# Mutational analysis of a minibinder against a Mesorhizobium nucleotidyl transferase domain protein

The target was a polymerase nucleotidyl transferase domain-containing protein from Mesorhizobium, and the sequence used may represent a single domain. Its binding site comprised an exposed β-strand edge and the neighbouring helices and loops.

Target sequence: MTAGEIAAYLLGCCGSLGRFESYMFGSTLNGIGEDIDILVVGSVGDALSQLKQELQSASECLPLHILYMQSTEVQHTEFVTREKCVPLTQLASSVAV

Starting 67-residue minibinder: GLYDIDMEEVYALIKKFIEKGMTIEEFKELVSEYVKEQAPKWKSERMARAFKMIAIVLAKAELKERQ

Modelled complex:
């Protein structure tokens, strides 16, 4: 699966994912490697617990590595810029007709 | 397979950094040893590097606030 196909799959099967900022980073963005590195940005709570259950189910088909951060932590570390993260919605839109 | 990493692991290391009065150089060694212990579980060198970067940036910020 391409990065765009993976992103579309996750957004489709994880209904709670749209409530969070989510990104892909790492070598899968370039079609290299088997590990899928995902950043999920958001606050702890019932919505995150629901998302974790959805991601656990998706992991039966995909080798997922998920990093959970709050928005302030992402900003403080400049993680998105430093790791060249790409939003899942942006990746998924590249697959659309 | 799913491997979750959250900031609780980072904050636990920073707590040790503060409680033991470590230098940044000592903390870098602590983080490297922690990541080596987790490597078989994480199976992602990119995530390991990301974890180290997060830990070091936040430890330096904590140290500056205490000066």

The binder's N-terminal strand paired with target L64, I66 and Y68 through backbone hydrogen bonds. Its first helix met target E73, and its third lay across target F25, H76, T77, F79, R82 and E83.

All structures and binding outcomes here are predictions, with no measurements behind them. Each candidate was made from, and compared with, the best design up to that point, termed the working design. Mutations always refer to the binder.

## G1N/L58Y

G1, at the start of the strand, formed backbone hydrogen bonds with target S59 and L64, while L58 in helix 3 rested against target H76 and T77. Owing to G1N/L58Y, the predicted complex weakened sharply. No reliable binding geometry emerged. Asparagine may have restricted a backbone conformation open to glycine, but its effect could not be separated from that of the tyrosine.

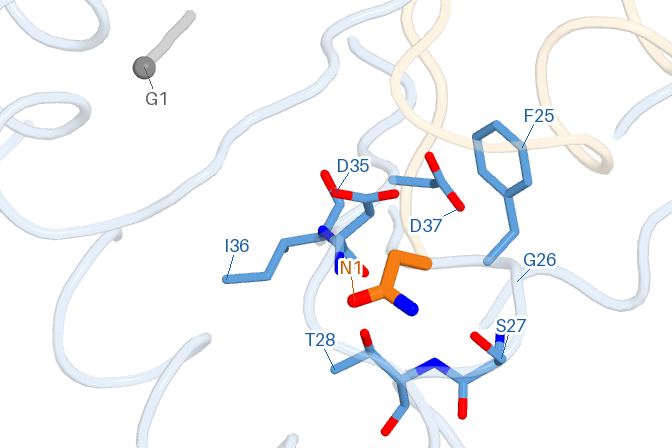
G1N overlaid on the earlier pose, with the old side chain gray, the new one orange and target residues, including F25, D35 and D37, blue. Throughout, dashed lines are the polar contacts of just the one model drawn; a bond that most other predictions lack is treated as absent in the text.

## L2W/M7I

Strand residue L2 contacted target Q56, S59, L64 and I66, and M7 in helix 1 contacted target M69 and E73. According to the structural model, L2W/M7I greatly decreased binding. The binder could not be placed with confidence. A bulky indole may have crowded the strand, or branched isoleucine may have lacked the reach of methionine.

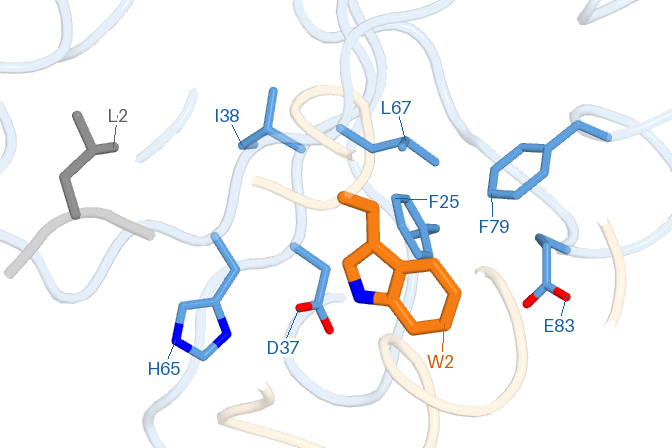
L2W overlaid on the earlier pose, with target residues including F25, H65, L67 and F79.

## A50V/A59G

In helix 3, A50 lay against target F79, whereas A59 had no persistent target contact. Set against the working design, the A50V/A59G variant was far inferior in predicted binding, and its position on the target was uncertain. Valine plausibly crowded a close approach to the aromatic ring, and glycine may also have destabilized the helix.

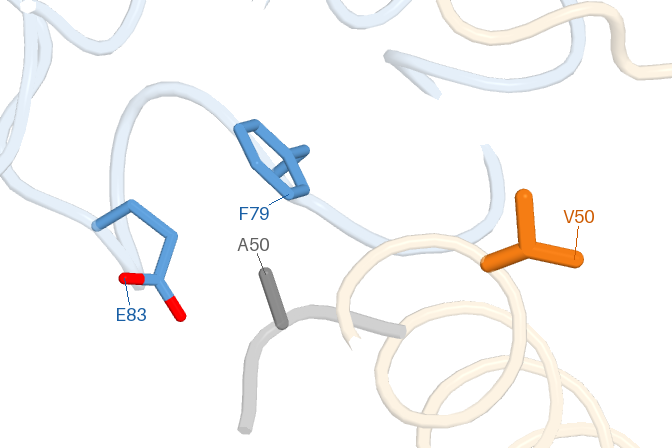
A50V overlaid on the earlier pose, with target F79 and E83.

## Y3A/I5L

Y3 and I5 supplied backbone pairing with the target strand and touched target H65 and L67, respectively. With Y3A/I5L, the modelled complex stayed about as strong as before, and the candidate was not adopted. Both new residues kept those interactions, while binder Y11 gained packing against target E73 and binder L2 lost it against target I66. The tolerance suggested that much of their contribution came from the backbone.

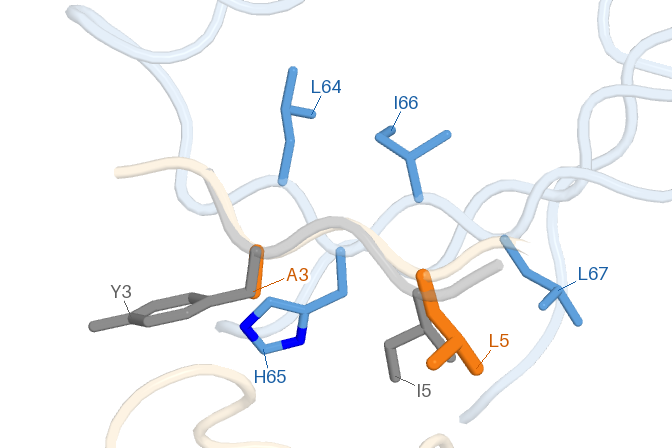
Y3A/I5L beside target L64, H65, I66 and L67.

## L2V/A61K

L2 sat among target Q56, S59, L64 and I66, and A61, late in helix 3, touched target H76. In the model, L2V/A61K left binding essentially unaffected, so the working design stood. K61 still met target H76, but the shorter V2 no longer reached target Q56. Binder G1 and Y3 lost backbone hydrogen bonds, a loss perhaps offset by new contact between binder R46 and target D37.

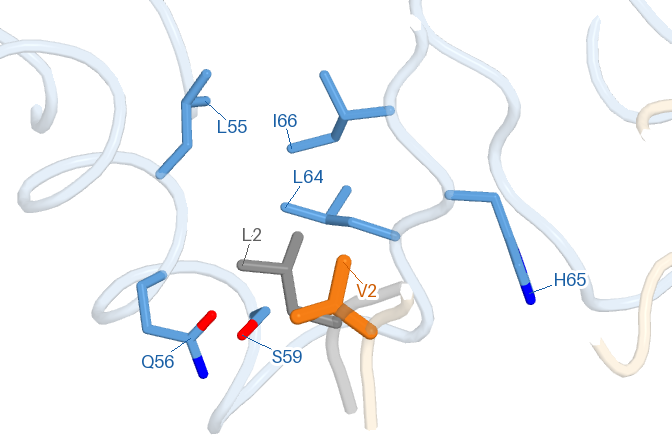
L2V among target residues including Q56, S59, L64 and I66.

## K43F/V57I

K43, in the loop before helix 3, only grazed target D35 and H65, while V57 in that helix contacted target T77. The K43F/V57I variant showed superior predicted binding and became the working design.

I57 retained target T77 and also reached target R82, suggesting that its extra carbon filled space beside the arginine. F43 made only marginal contact with target H65. Nearby, binder S44 gained contact with target D35 and a backbone hydrogen bond to target H65, and binder M47 reached target I66, although binder L2 lost packing against target S59. Either the larger helical side chain or a resettled loop could have accounted for the gain.

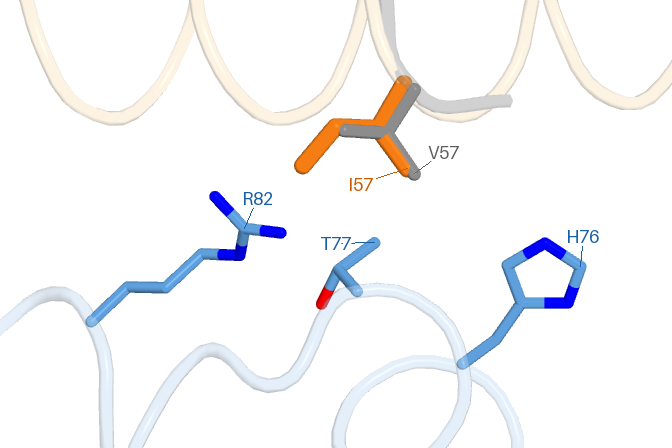
V57I with target H76, T77 and R82.

## M53L/I57L

M53 lay against target F79, R82 and E83, a helical turn from I57 on target T77 and R82. With M53L/I57L, the computed complex became much weaker and had no dependable arrangement. Both mutations preserved hydrophobicity, so side-chain shape probably mattered at one or both positions.

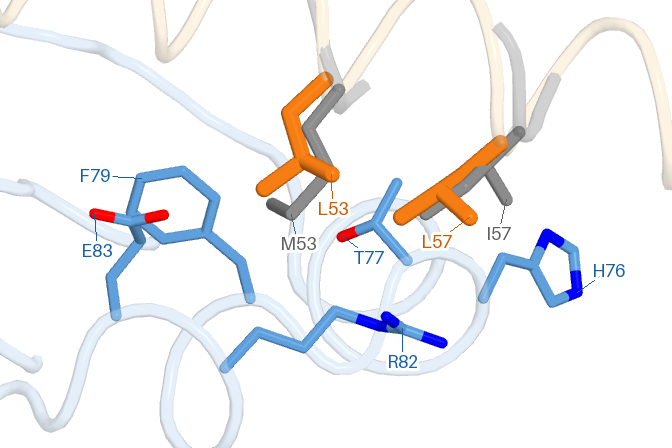
M53L/I57L with target H76, T77, F79, R82 and E83.

## D6E/S44L

Loop residue D6 brushed target Y68. S44 contacted target D35 and H65 and formed hydrogen bonds with target D37 and, through the backbone, H65. The model indicated that D6E/S44L decreased binding severely, leaving the new contacts unresolved. S44L was the likelier cause, since it put a larger, nonpolar group in place of a hydroxyl beside acidic residues.

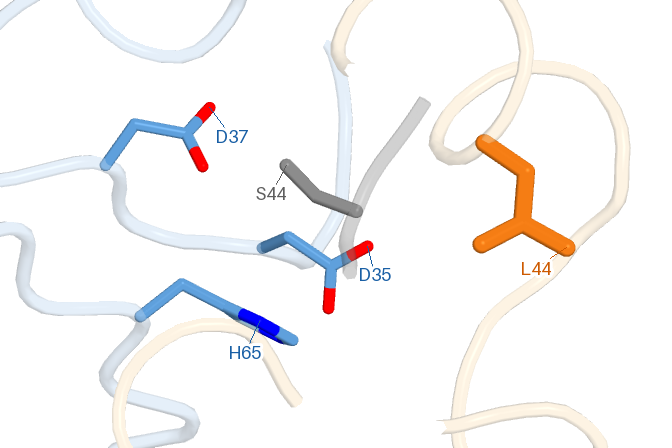
S44L overlaid on the earlier pose, with target D35, D37 and H65.

## A50P/I57M

On helix 3, A50 faced target F79 and E83, and I57 faced target T77 and R82. Compared with the working design, A50P/I57M was predicted to bind far less well. No trustworthy complex was obtained. Proline lacks the amide hydrogen needed within a helix and may have distorted this one, although methionine could also have contributed.

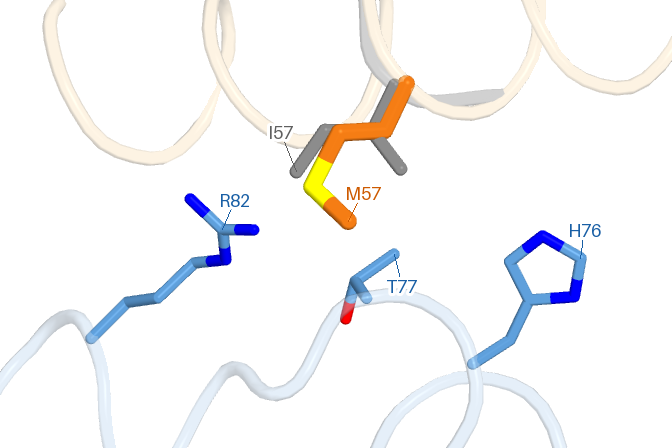
I57M overlaid on the earlier pose, with target H76, T77 and R82.

## W42M/L58Q

W42 in helix 2 had only glancing contact with target H65, and L58 leaned on target H76 and T77. Owing to W42M/L58Q, the predicted complex strengthened, and both mutations were carried forward. M42 and Q58 touched those same partners only lightly, while binder D4 gained a hydrogen bond to target Y68. The contacts at the mutated positions did not explain the improvement.

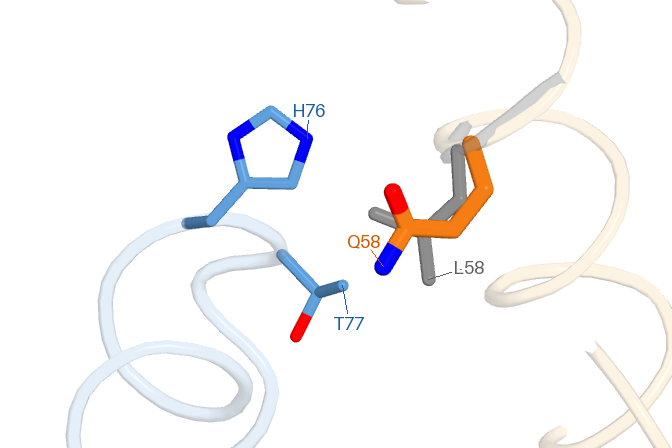
L58Q beside target H76 and T77.

## D4N/F43M

Strand residue D4 contacted target I66 and Y68 and hydrogen-bonded to the latter, while F43 skimmed target H65. According to the model, D4N/F43M left binding about the same, and it was not retained. N4 kept the bond and packing with target Y68, suggesting that a neutral polar group could replace the carboxylate. M43 remained peripheral, so the aromatic ring also appeared dispensable.

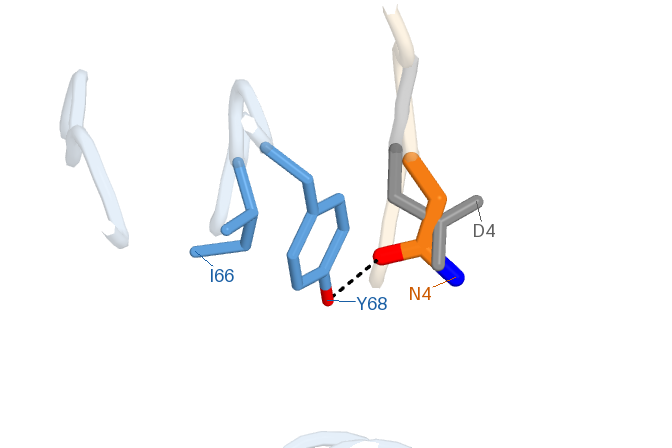
D4N with target I66 and Y68.

## M42Q/M47R

M42 lay at the fringe of target H65, whereas M47 in helix 3 nestled among target F25, H65, I66 and L67. Predicted binding of the M42Q/M47R variant was far inferior to that of the working design, with no well-defined placement. Burying a charged arginine in this largely hydrophobic patch was the most plausible cost, though it was not tested alone.

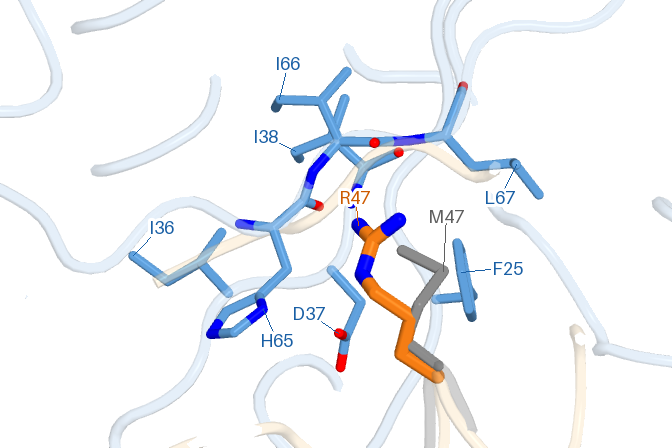
M47R overlaid on the earlier pose, with target residues including F25, H65, I66 and L67.

## M42E/A50L

M42 scarcely met target H65, while the methyl group of A50 sat against target F79 and E83. Following M42E/A50L, the modelled complex weakened greatly, and its contacts could not be assigned. Leucine may have held helix 3 away from the target, consistent with the earlier valine candidate. The new charge at position 42 was another possible cause.

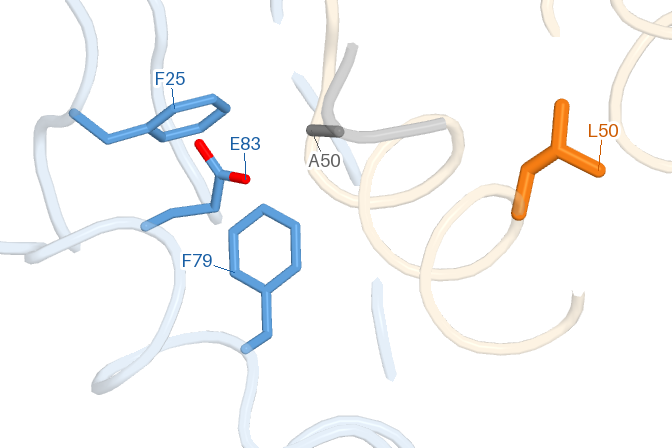
A50L overlaid on the earlier pose, with target F25, F79 and E83.

## Y11E/R46K

Y11 in helix 1 hydrogen-bonded to target E73. R46 in helix 3 contacted target F25 and G26 and engaged target E83 through a salt bridge and a hydrogen bond to its backbone. The model predicted a large decrease in binding for Y11E/R46K and gave no reliable orientation. Glutamate probably repelled target E73, while lysine kept the charge of arginine but lacked its flat, multiply hydrogen-bonding tip.

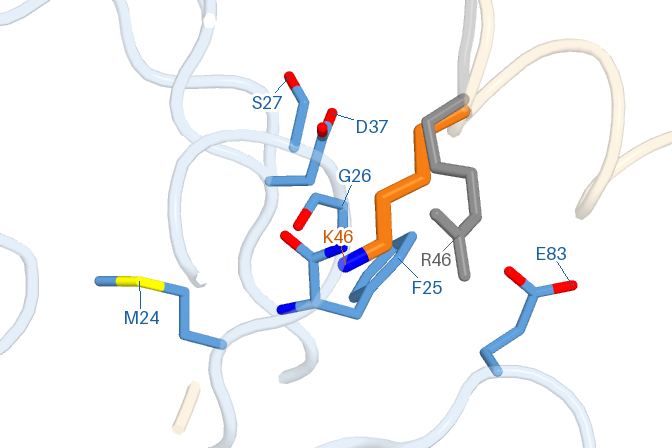
R46K overlaid on the earlier pose, with target residues including F25, G26, D37 and E83.

## Y11R/M53R

Y11 was bonded to target E73, and M53 covered target F79 and R82. Against the working design, Y11R/M53R proved far inferior in computed binding, and the interface was left uncertain. Although arginine at position 11 could in principle pair with target E73, the one at position 53 may have disrupted nonpolar packing and repelled target R82.

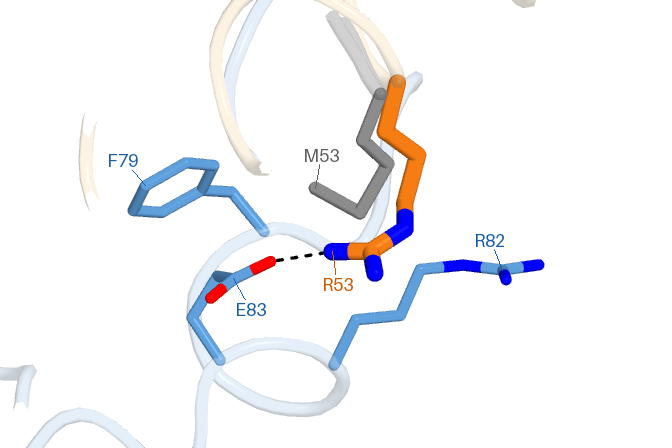
M53R with target F79, R82 and E83.

## Q38M/Q58F

Q38 in helix 2 made no consistent target contact, and Q58 only just reached target H76 and T77. Owing to Q38M/Q58F, the predicted complex strengthened, and this candidate became the working design.

F58 packed against both target residues, and binder M42 gained a backbone hydrogen bond to target H65. The phenyl ring plausibly offered the histidine and threonine a broader surface than glutamine had. M38 still had no regular partner on the target, but an indirect contribution through the binder's fold could not be excluded.

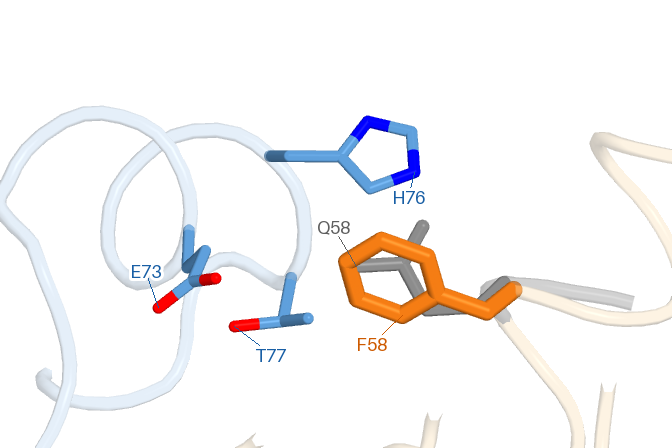
Q58F with target E73, H76 and T77.

## D4V/A50V

D4 touched target I66 and Y68, with a hydrogen bond to the tyrosine, and A50 abutted target F79 and E83. According to the model, D4V/A50V decreased binding. V50 kept both partners, whereas V4 retained only packing against target Y68. Backbone hydrogen bonds from binder G1, L2 and M42 to target L62, S59 and H65, respectively, were lost. The missing polar group, a small displacement by V50, or both may have loosened the interface.

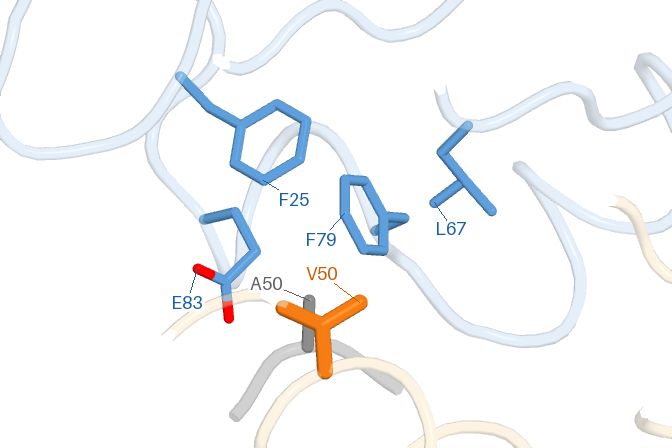
A50V with target F25, L67, F79 and E83.

## Y3K/A50V

Y3 paired with target L64 and I66 and lay against target H65, while A50 met target F79 and E83. The Y3K/A50V variant was inferior to the working design in predicted binding. Both new residues preserved these contacts, but hydrogen bonds from binder L2, D4 and M42 to target S59, Y68 and H65, respectively, disappeared. Similar losses in the preceding candidate pointed toward the shared A50V without isolating it.

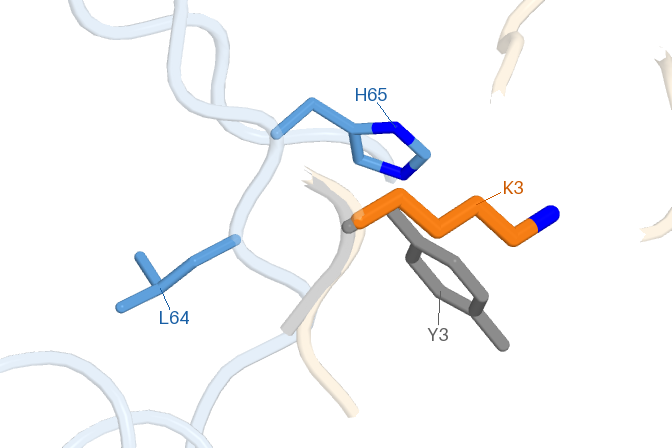
Y3K beside target L64 and H65.

## Y3K/D6T

Y3 rested on target H65 within the paired strand, and D6 in the following loop contacted target Y68. With Y3K/D6T, the computed complex weakened. K3 maintained the pairing, but T6 only brushed target K52 and Y68. Binder D4 and M42 again lost their hydrogen bonds, although binder R46 gained one to the backbone of target E83. These losses arose without A50V, so lysine at position 3 may have carried its own cost, even though alanine had been tolerated.

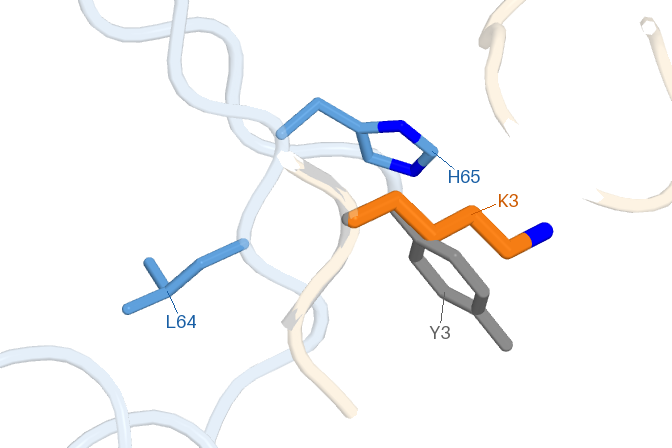
Y3K with target L64 and H65.

## The resulting design and the target's preferences

The best design overall carried Q38M/W42M/K43F/V57I/L58F. It was predicted to bind far better than the starting design, with a confidently modelled interface.

Final sequence: GLYDIDMEEVYALIKKFIEKGMTIEEFKELVSEYVKEMAPKMFSERMARAFKMIAIIFAKAELKERQ

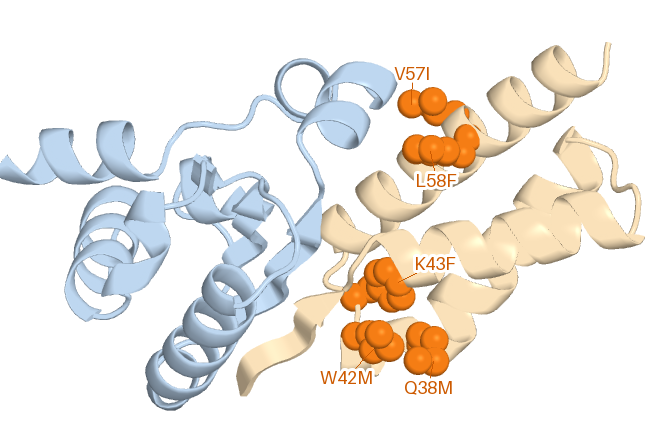
The whole final complex, with the target pale blue, the binder pale orange and side chains that differ from the start as orange spheres.

The predictions favored a binder whose residues 1 to 5 formed a strand paired with target L64, I66 and Y68. This strand accepted valine at position 2, alanine at 3 and leucine at 5, while position 4 suited aspartate or asparagine, which could hydrogen-bond to target Y68. Further polar links joined binder Y11, S44 and R46 to target E73, D37 and E83, respectively.

Along helix 3, the favored pattern was a flexible, nonpolar M47 against target F25 and L67, a small A50 against target F79, and hydrophobic M53, I54 and I57 across target T77, F79 and R82. Aromatic F58 extended this face to target H76. The gains came from candidates that changed position 57 or 58 together with a peripheral residue and left the central contacts intact.

Because mutations came in pairs, individual liabilities remained inferences. The predictions disfavored candidates with asparagine at binder position 1, tryptophan at 2 or lysine at 3, and those that replaced Y11, S44 or R46. They also weighed against arginine at 47 or 53, leucine or methionine in place of I57, and a larger residue or proline in place of A50.